The target was putative 4-hydroxy-4-methyl-2-oxoglutarate aldolase 1 from Mesangiospermae.

Target sequence: MAFVTTAEVCDANQEMIRSGQLRALQPVFQIYGRRQIFSGPVVTVKVFEDNGLIRHFLEEKGNGRVLVVDGGGSLRCAILGGNPVVQAQNNGWAGIIVNGCIRDVDEINGCDIGVRALASHPIKASKKGLGEQRVSLNIAGTRICDGEWLYADTDGILVSQIELSV

Starting minibinder sequence: QFRPRDTPPRREQRAALRALQEHSAAVEEERESGRETPESAAENERRGQELLAEALEANRPHKEDVERQWEEAQ

The predicted pose of the binder on its target:
């Protein structure tokens, strides 16, 4: 079975790109985690300098989903660390996209899961559990809705309204 | 690792997506060869929107079926 890259997905689906059904995120994320190629249905979470809601989701069975976290782009603290990523790997999450910072990068890079984030930061966020779940996000120039499909590789990240890898 | 079964909704989504992708390729070839006219461009846009709508409609039961299979795999 041939692997399909994000570039090939774009080339094969130009109508969806023109109509906005398939979008590329602006290239603002750095690549973390051992799994550089991943895809799956999207679960959205919106937080601000708080990691409780993120931890809650990653403790659940992932079933190959990708958690997309809008942390408001904050560069003041990390909203994702090593322990939640290990849990996510063990629970079957395919990946985690963070519009914000992460920490424990050496540990995260040892995990068989995809992680994208703006940068690393050693200071941890609060754990009050504040935020919104399954809401529409605007990150990296792109609207992302809960239940869409995400495709990532070393060239970038795509989001599609429909599953393209059937 | 979760792997959805090849159910009727999944096959219908694959068929709808394939039709859309084949149309997109034909339109690109028409443009690259210089054969596109204002009339053919208009028809290509209309047909493309029709095929996209069909793929979006097929995606709804497909998504529900995938979610159902997730629950069964718990």
């Amino acid at each position: 079975m041939a692997f399909v890259t994000t570039a090939e997905v774009c080339d094969a689906n130009q109508e969806m790109i023109r109509s906005g059904q398939l979008r590329a995120l602006q290239p603002v994320f750095q690549i973390y985690g051992r799994r550089q190629i991943f895809s799956g249905p999207v679960v959205t979470v919106k937080v601000f300098e708080d990691n409780g809601l993120i931890r809650h989701f990653l403790e659940e069975k992932g079933n190959g989903r990708v958690l997309v976290v809008d942390g408001g782009g904050s560069l003041r603290c990390a909203i994702l660390g090593g322990n939640p990523v290990v849990q996510a790997q063990n629970n079957g999450w395919a990946g985690i996209i963070v519009n914000g910072c992460i920490r424990d990068v050496d540990e995260i890079n040892g995990c068989d899961i995809g992680v994208r984030a703006l940068a690393s930061h050693p200071i941890k966020a609060s754990k009050k559990g504040l935020g919104e779940q399954r809401v529409s996000l605007n990150i990296a120039g792109t609207r992302i809705c809960d239940g869409e499909w995400l495709y990532a590789d070393t060239d970038g990240i795509l989001v599609s309204q429909i599953e393209l890898s059937v | 690792q979760f792997r959805p079964r090849d159910t009727p909704p999944r096959r219908e989504q694959r068929a709808a997506l394939r039709a859309l992708q084949e149309h997109s390729a034909a339109v690109e070839e028409e443009r690259e060869s210089g054969r596109e006219t204002p009339e053919s461009a208009a028809e290509n846009e209309r047909r493309g929107q029709e095929l996209l709508a069909e793929a979006l409609e097929a995606n709804r039961p497909h998504k529900e079926d995938v979610e159902r299979q997730w629950e069964e795999a718990q």

All structures, and all judgments of whether binding rose, fell or held steady, were computed rather than measured.

## Candidate 1: P9A/R14L/A73G

The P9A/R14L/A73G variant was expected to bind more strongly than the starting design, and became the baseline, the best design so far. In the binder's first helix, R14 had rested against target V166, whereas L14 lay against target S165. Near the end of the second helix, G73 gained a backbone hydrogen bond to target K61, perhaps through glycine's flexibility. Position 9 made no lasting contact either way. Binder F2 also settled against target P41, G64 and W149, so the gain had several possible sources.

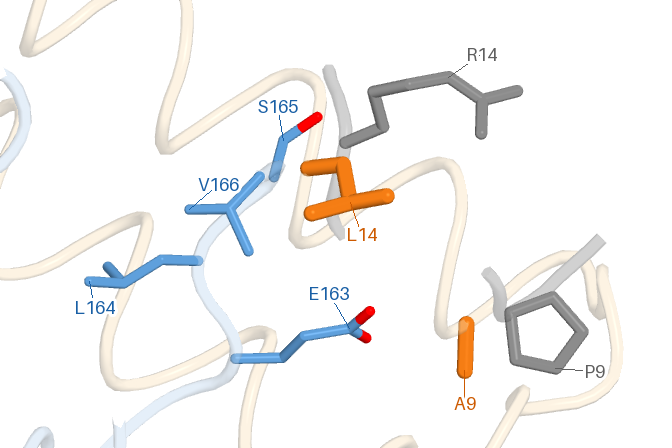
R14L and P9A near target E163, L164, S165 and V166, with old side chains in gray, new ones in orange and target residues in blue. These views use one predicted model apiece and draw its polar contacts as dashes; the text follows the consensus of the predictions, so the two can differ.

## Candidate 2: H62Y/G73H

With H62Y/G73H, predicted affinity fell sharply, and the baseline stood. No reliable binding pose emerged. H62, in the second helix, had hydrogen-bonded to target E163. Tyrosine can also donate a hydrogen bond, but its longer reach may have missed the carboxylate. Alternatively, histidine at 73 may have disturbed the backbone bond to target K61.

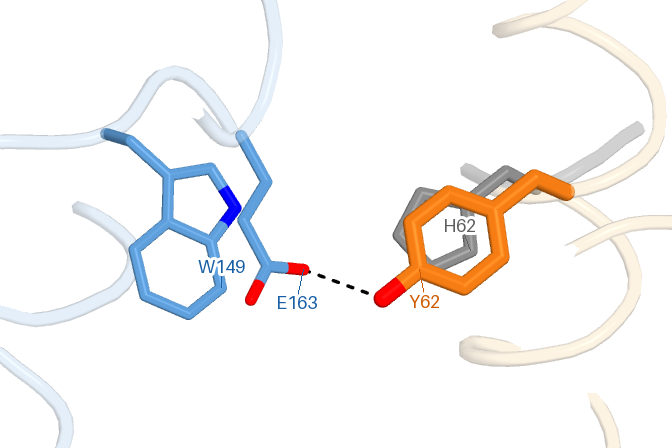
H62Y beside target W149 and E163.

## Candidate 3: L17D

The L17D variant showed far poorer predicted binding and was dropped, with no dependable placement on the target. L17, in the first helix, had lain against target L164. Aspartate probably sacrificed that nonpolar contact while bringing a charge that is costly to bury, close to the target's acidic E163.

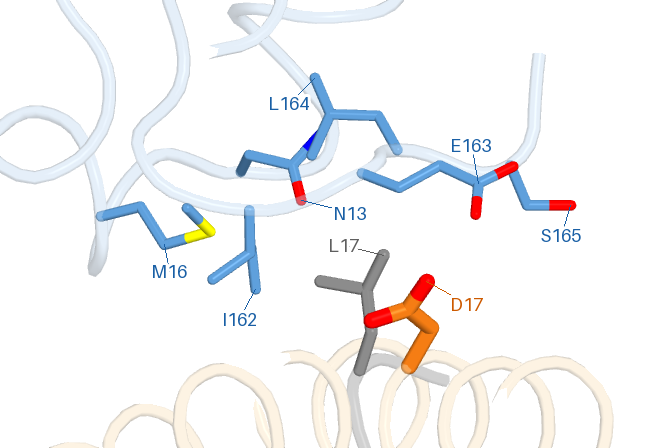
L17D laid onto the baseline pose, near target N13, M16 and I162 through S165.

## Candidate 4: R10Q/E45L/N59S

In the model, R10Q/E45L/N59S bound far less strongly than the baseline and was discarded. Binder R10 had formed a salt bridge with target E163, and binder E45 another with target R18, despite lying near the like-charged target E15. Neutral replacements could keep neither bridge, and serine shortened the side chain touching target I162. These combined losses may explain why no convincing complex formed.

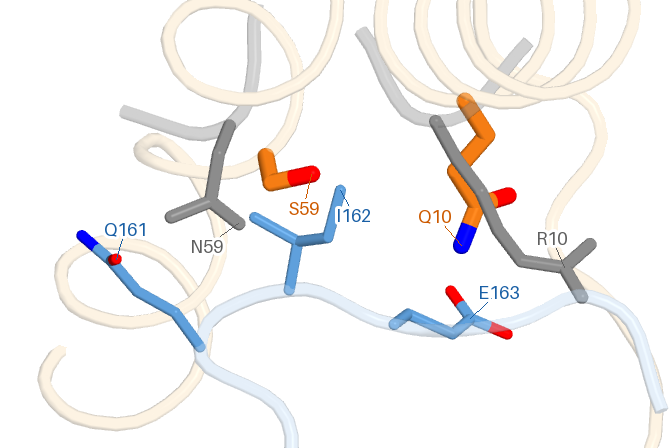
N59S and R10Q laid onto the baseline pose, near target Q161, I162 and E163.

## Candidate 5: A55F/L56M/W70Y

The A55F/L56M/W70Y variant was predicted to bind much less strongly, had no trustworthy pose, and was set aside. All three sites lay in the second helix. A55 had grazed target I162, L56 had met target Q21, and W70 had covered target P41 and the loop from G62 to R65. Phenylalanine may have crowded I162, or tyrosine may have fitted the loop badly, but the effects could not be separated.

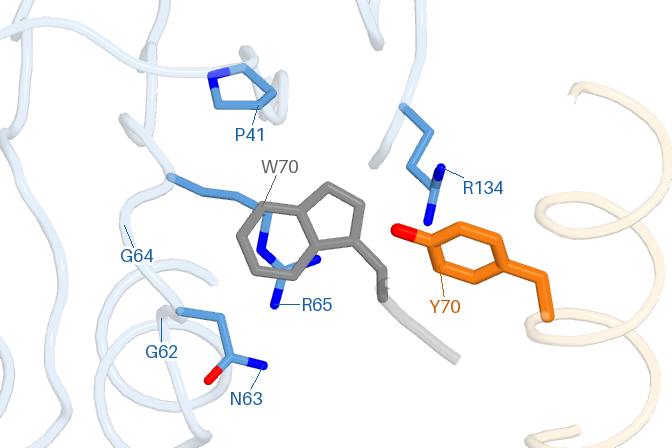
W70Y laid onto the baseline pose, near target P41, G62 through R65, and R134.

## Candidate 6: F2L/L52H

The binder with F2L/L52H was expected to hold the target far less tightly, so the baseline remained. It could not be placed with confidence. F2, in the binder's N-terminal loop, had nestled against target P41, G64 and W149, surfaces well suited to a flat aromatic ring. Leucine lacked that ring, while histidine made the second helix's contact with target Q21 more polar. Either could have contributed.

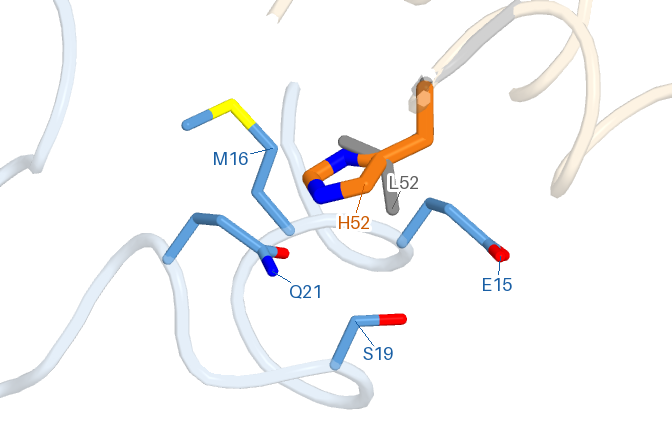
L52H laid onto the baseline pose, near target E15, M16, S19 and Q21.

## Candidate 7: F2W/R10D/Q21N

For F2W/R10D/Q21N, expected binding was much weaker than the baseline's, with no settled pose, and the mutations were not kept. R10D replaced the salt-bridge partner of target E163 with a like charge, a plausible source of repulsion. Tryptophan also enlarged the ring beside target P41 and W149, and asparagine shortened the amide side chain bonded to target N13.

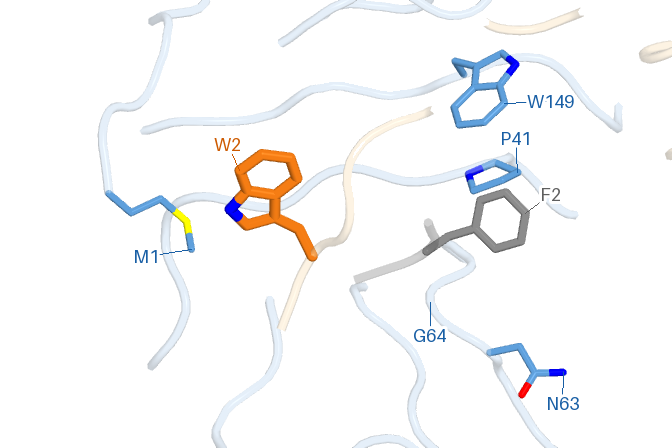
F2W laid onto the baseline pose, near target M1, P41, N63, G64 and W149.

## Candidate 8: F2L/L17M

With F2L/L17M, computed affinity dropped steeply, and the baseline was retained. M17 kept the contact with target L164 and added I162. L2, however, had no lasting hold on the target, and binder P4 and V66 also lost touch with target W149. This suggested that phenylalanine had helped organize the surrounding interface, although methionine could not be cleared of a role.

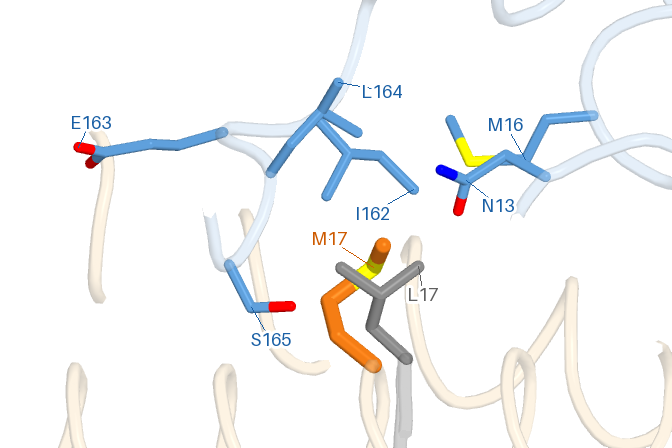
L17M among target N13, M16 and I162 through S165.

## Candidate 9: F2L/P4N/W70T

The F2L/P4N/W70T variant showed poorer predicted binding and was not carried forward. L2 kept only target P41 among phenylalanine's partners, and N4 lost proline's contact with target W149. The small T70 still reached target N63 and R65, but no longer P41, G62 or G64. Thinner coverage of this patch apparently outweighed new contacts along the first helix.

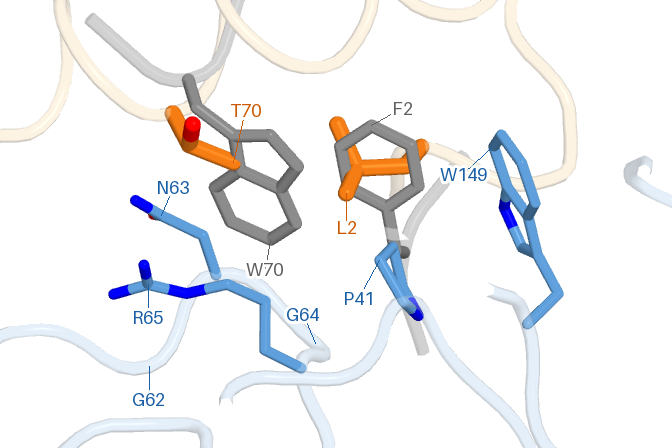
W70T and F2L near target P41, G62 through R65, and W149.

## Candidate 10: L14M/Q21N/E45Y

As modelled, L14M/Q21N/E45Y bound less strongly than the baseline, which stayed in place. M14 spread across target E163, L164 and S165, and binder N21 kept a hydrogen bond to target N13 while adding one to the backbone of target A12. Y45 made no persistent contact, giving up the salt bridge to target R18. That loss may have outweighed both the added contacts and the relief from repulsion by target E15.

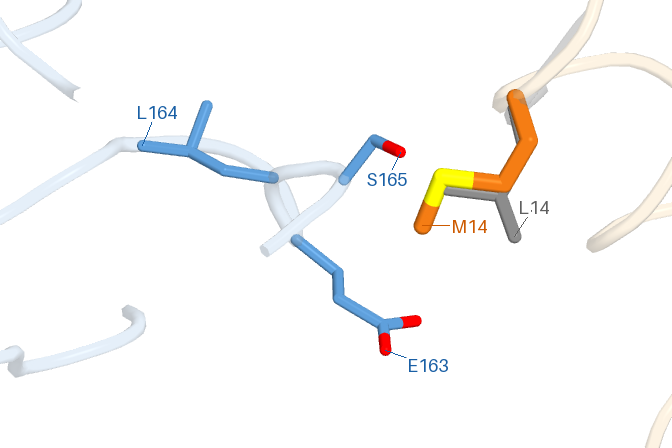
L14M beside target E163, L164 and S165.

## Candidate 11: Q21K

The Q21K variant was predicted to bind far less strongly and was rejected, having no credible pose. Binder Q21, in the first helix, had lain against target N13 and hydrogen-bonded to it. An amide can both donate and accept hydrogen bonds, whereas lysine only donates, reaches farther and carries a charge. The site appeared to prefer a neutral amide.

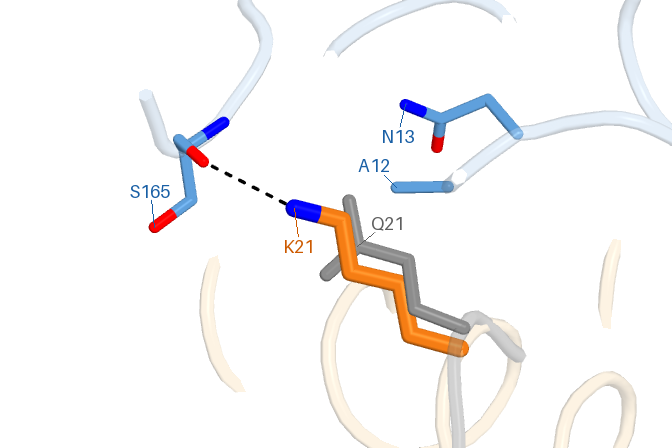
Q21K laid onto the baseline pose, near target A12, N13 and S165.

## Candidate 12: L17Q

The binder with L17Q was expected to bind more tightly, and it became the baseline. Glutamine preserved leucine's contact with target L164, added I162, and hydrogen-bonded to target N13 and the backbone of S165. Binder R18 and Q21 also gained hydrogen bonds to target S165. Unlike aspartate, glutamine seemingly offered enough length for packing, together with an uncharged tip suited to the exposed backbone.

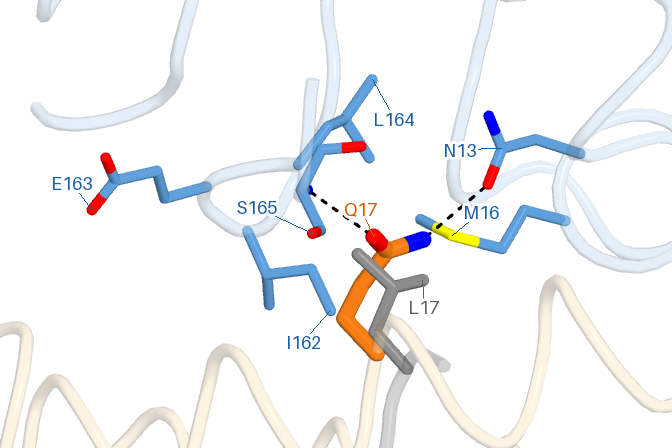
L17Q among target N13, M16 and I162 through S165.

## Candidate 13: K63R/W70L

For K63R/W70L, expected binding was stronger than the baseline's, and both mutations were adopted. In the second helix, K63 had only brushed target D146, whereas R63 hydrogen-bonded to its backbone. W70 by now touched just target N63 and R65, and leucine retained R65. Arginine's new bond may have helped, and a large ring at 70 was evidently dispensable in this setting.

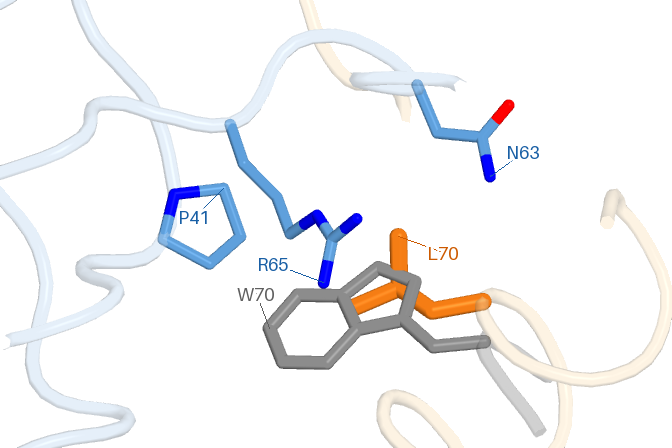
W70L beside target P41, N63 and R65.

## Candidate 14: A55L/E64A/R68E

With A55L/E64A/R68E, predicted affinity worsened greatly, leaving the baseline unchanged. No reliable complex emerged, and the earlier contacts did not explain why. A55 had scarcely reached target I162, and binder E64 and R68 had no stable target partners. Spaced about a helical turn apart, those opposite charges might have stabilized the binder itself.

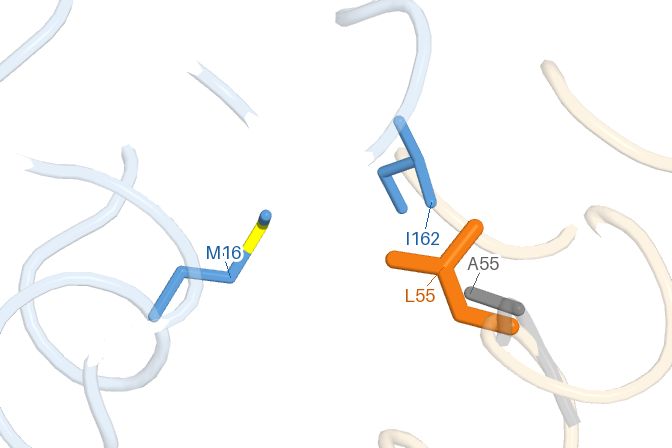
A55L laid onto the baseline pose, near target M16 and I162.

## Candidate 15: Q13M/S24G/A55L

The Q13M/S24G/A55L variant showed better predicted binding and became the baseline. L55 turned alanine's glancing approach to target I162 into real nonpolar packing. Binder M13 lay against target E163, giving up glutamine's contact with I162 and its hydrogen bond to the E163 backbone, which binder Q17 now bonded instead. G24 lost a marginal contact with target E15. No mutation could claim the gain alone, but leucine was clearly acceptable at 55 here, casting suspicion on E64A/R68E in the previous candidate.

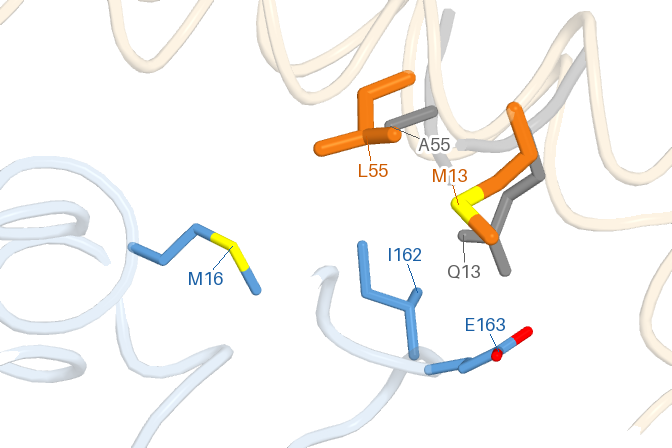
Q13M and A55L near target M16, I162 and E163.

## Candidate 16: Q17L/Q69R/G73A

In the model, Q17L/Q69R/G73A bound less strongly than the baseline and was abandoned. Leucine at 17 still touched target L164 but could not replace glutamine's hydrogen bonds to the backbone of target E163 and S165. A73 lost glycine's backbone bond, by then made to target N63, and position 69 stayed off the interface. The decline was consistent with the earlier benefit of L17Q alone.

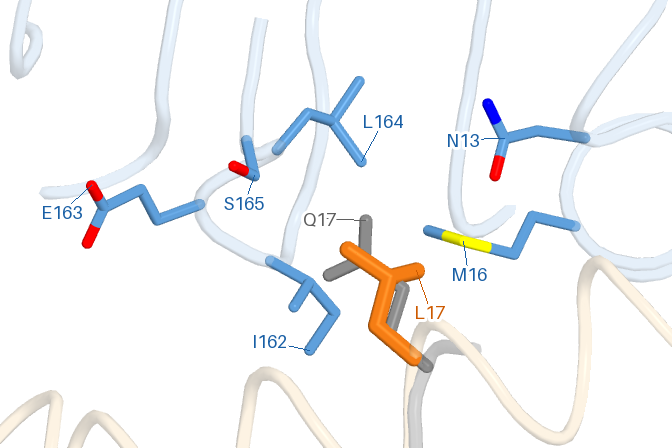
Q17L among target N13, M16 and I162 through S165.

## Candidate 17: L56K

The L56K variant was predicted to bind about as strongly as the baseline, which was kept. L56 had only skimmed target Q21, Q161 and I162, and lysine lay against target Q21. This peripheral site probably let lysine's hydrocarbon stem make contact while its charge remained in water.

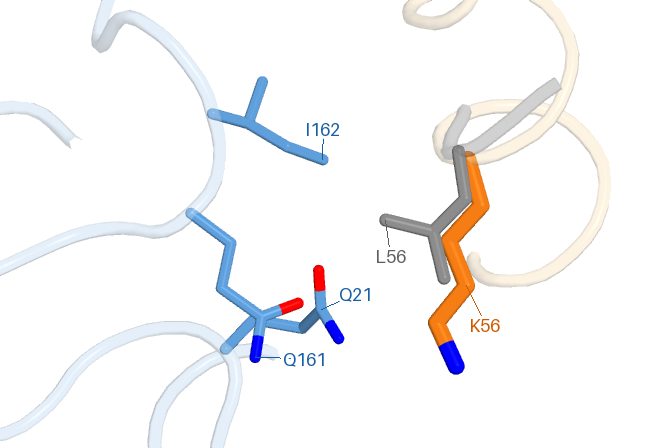
L56K near target Q21, Q161 and I162.

## Candidate 18: Q1Y/Q17S/G73T

The binder with Q1Y/Q17S/G73T was expected to bind less tightly, and the baseline held. Y1 lost glutamine's hydrogen bond to target S39 and only grazed target G64. S17 seemed too short to reach target L164 or the neighboring backbone, suggesting that polarity alone was insufficient. T73 still hydrogen-bonded to target N63, but binder Q74 lost its bond to the backbone of target K61.

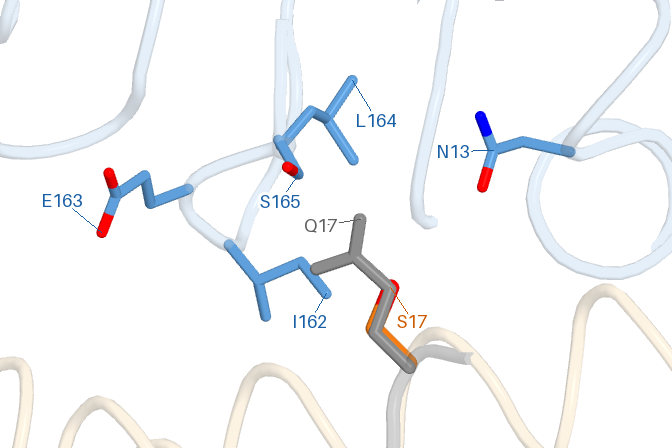
Q17S near target N13 and I162 through S165.

## What the predictions favor

Candidate 15 was the best design overall, with a confidently modelled interface and far stronger predicted binding than the start. It carried P9A/Q13M/R14L/L17Q/S24G/A55L/K63R/W70L/A73G.

Final sequence: QFRPRDTPARREMLAAQRALQEHGAAVEEERESGRETPESAAENERRGQELLAELLEANRPHREDVERQLEEGQ

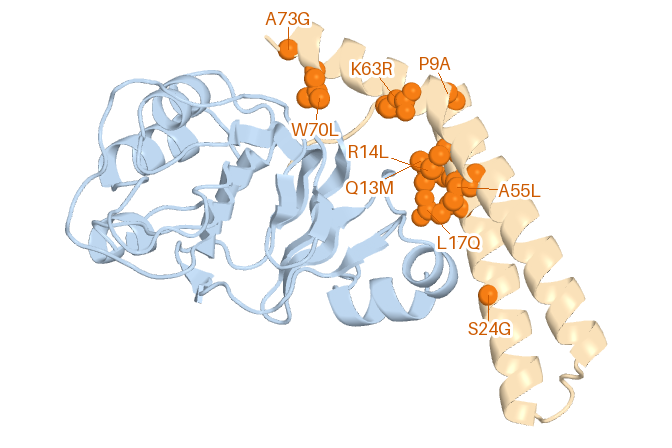
The final complex, with the target in pale blue, the binder in pale orange and side chains that differ from the start as orange spheres.

The predictions favored a binder that met the target's C-terminal stretch, I162 to S165, with both packing and hydrogen bonds. Single mutations gave the clearest evidence, supporting a long, neutral amide at binder position 17 for that stretch and glutamine over lysine at 21 for target N13. Around them, the best design placed binder L55 and N59 against target I162, M13 against target E163 and L14 against target S165.

Combined mutations suggested keeping a positive charge at binder position 10 and histidine at 62 for target E163, and an acid at 45 for target R18. They also favored phenylalanine at 2 for target P41, G64 and W149, supported by binder P4. Leucine at 70 and glycine at 73 sufficed for the target loop from K61 to R65, while position 56 tolerated leucine or lysine.

The changes to avoid were aspartate at 17 and lysine at 21 and, less certainly, serine at 17, leucine at 2, the loss of either salt bridge, and disruption of the binder's own E64 and R68 pair.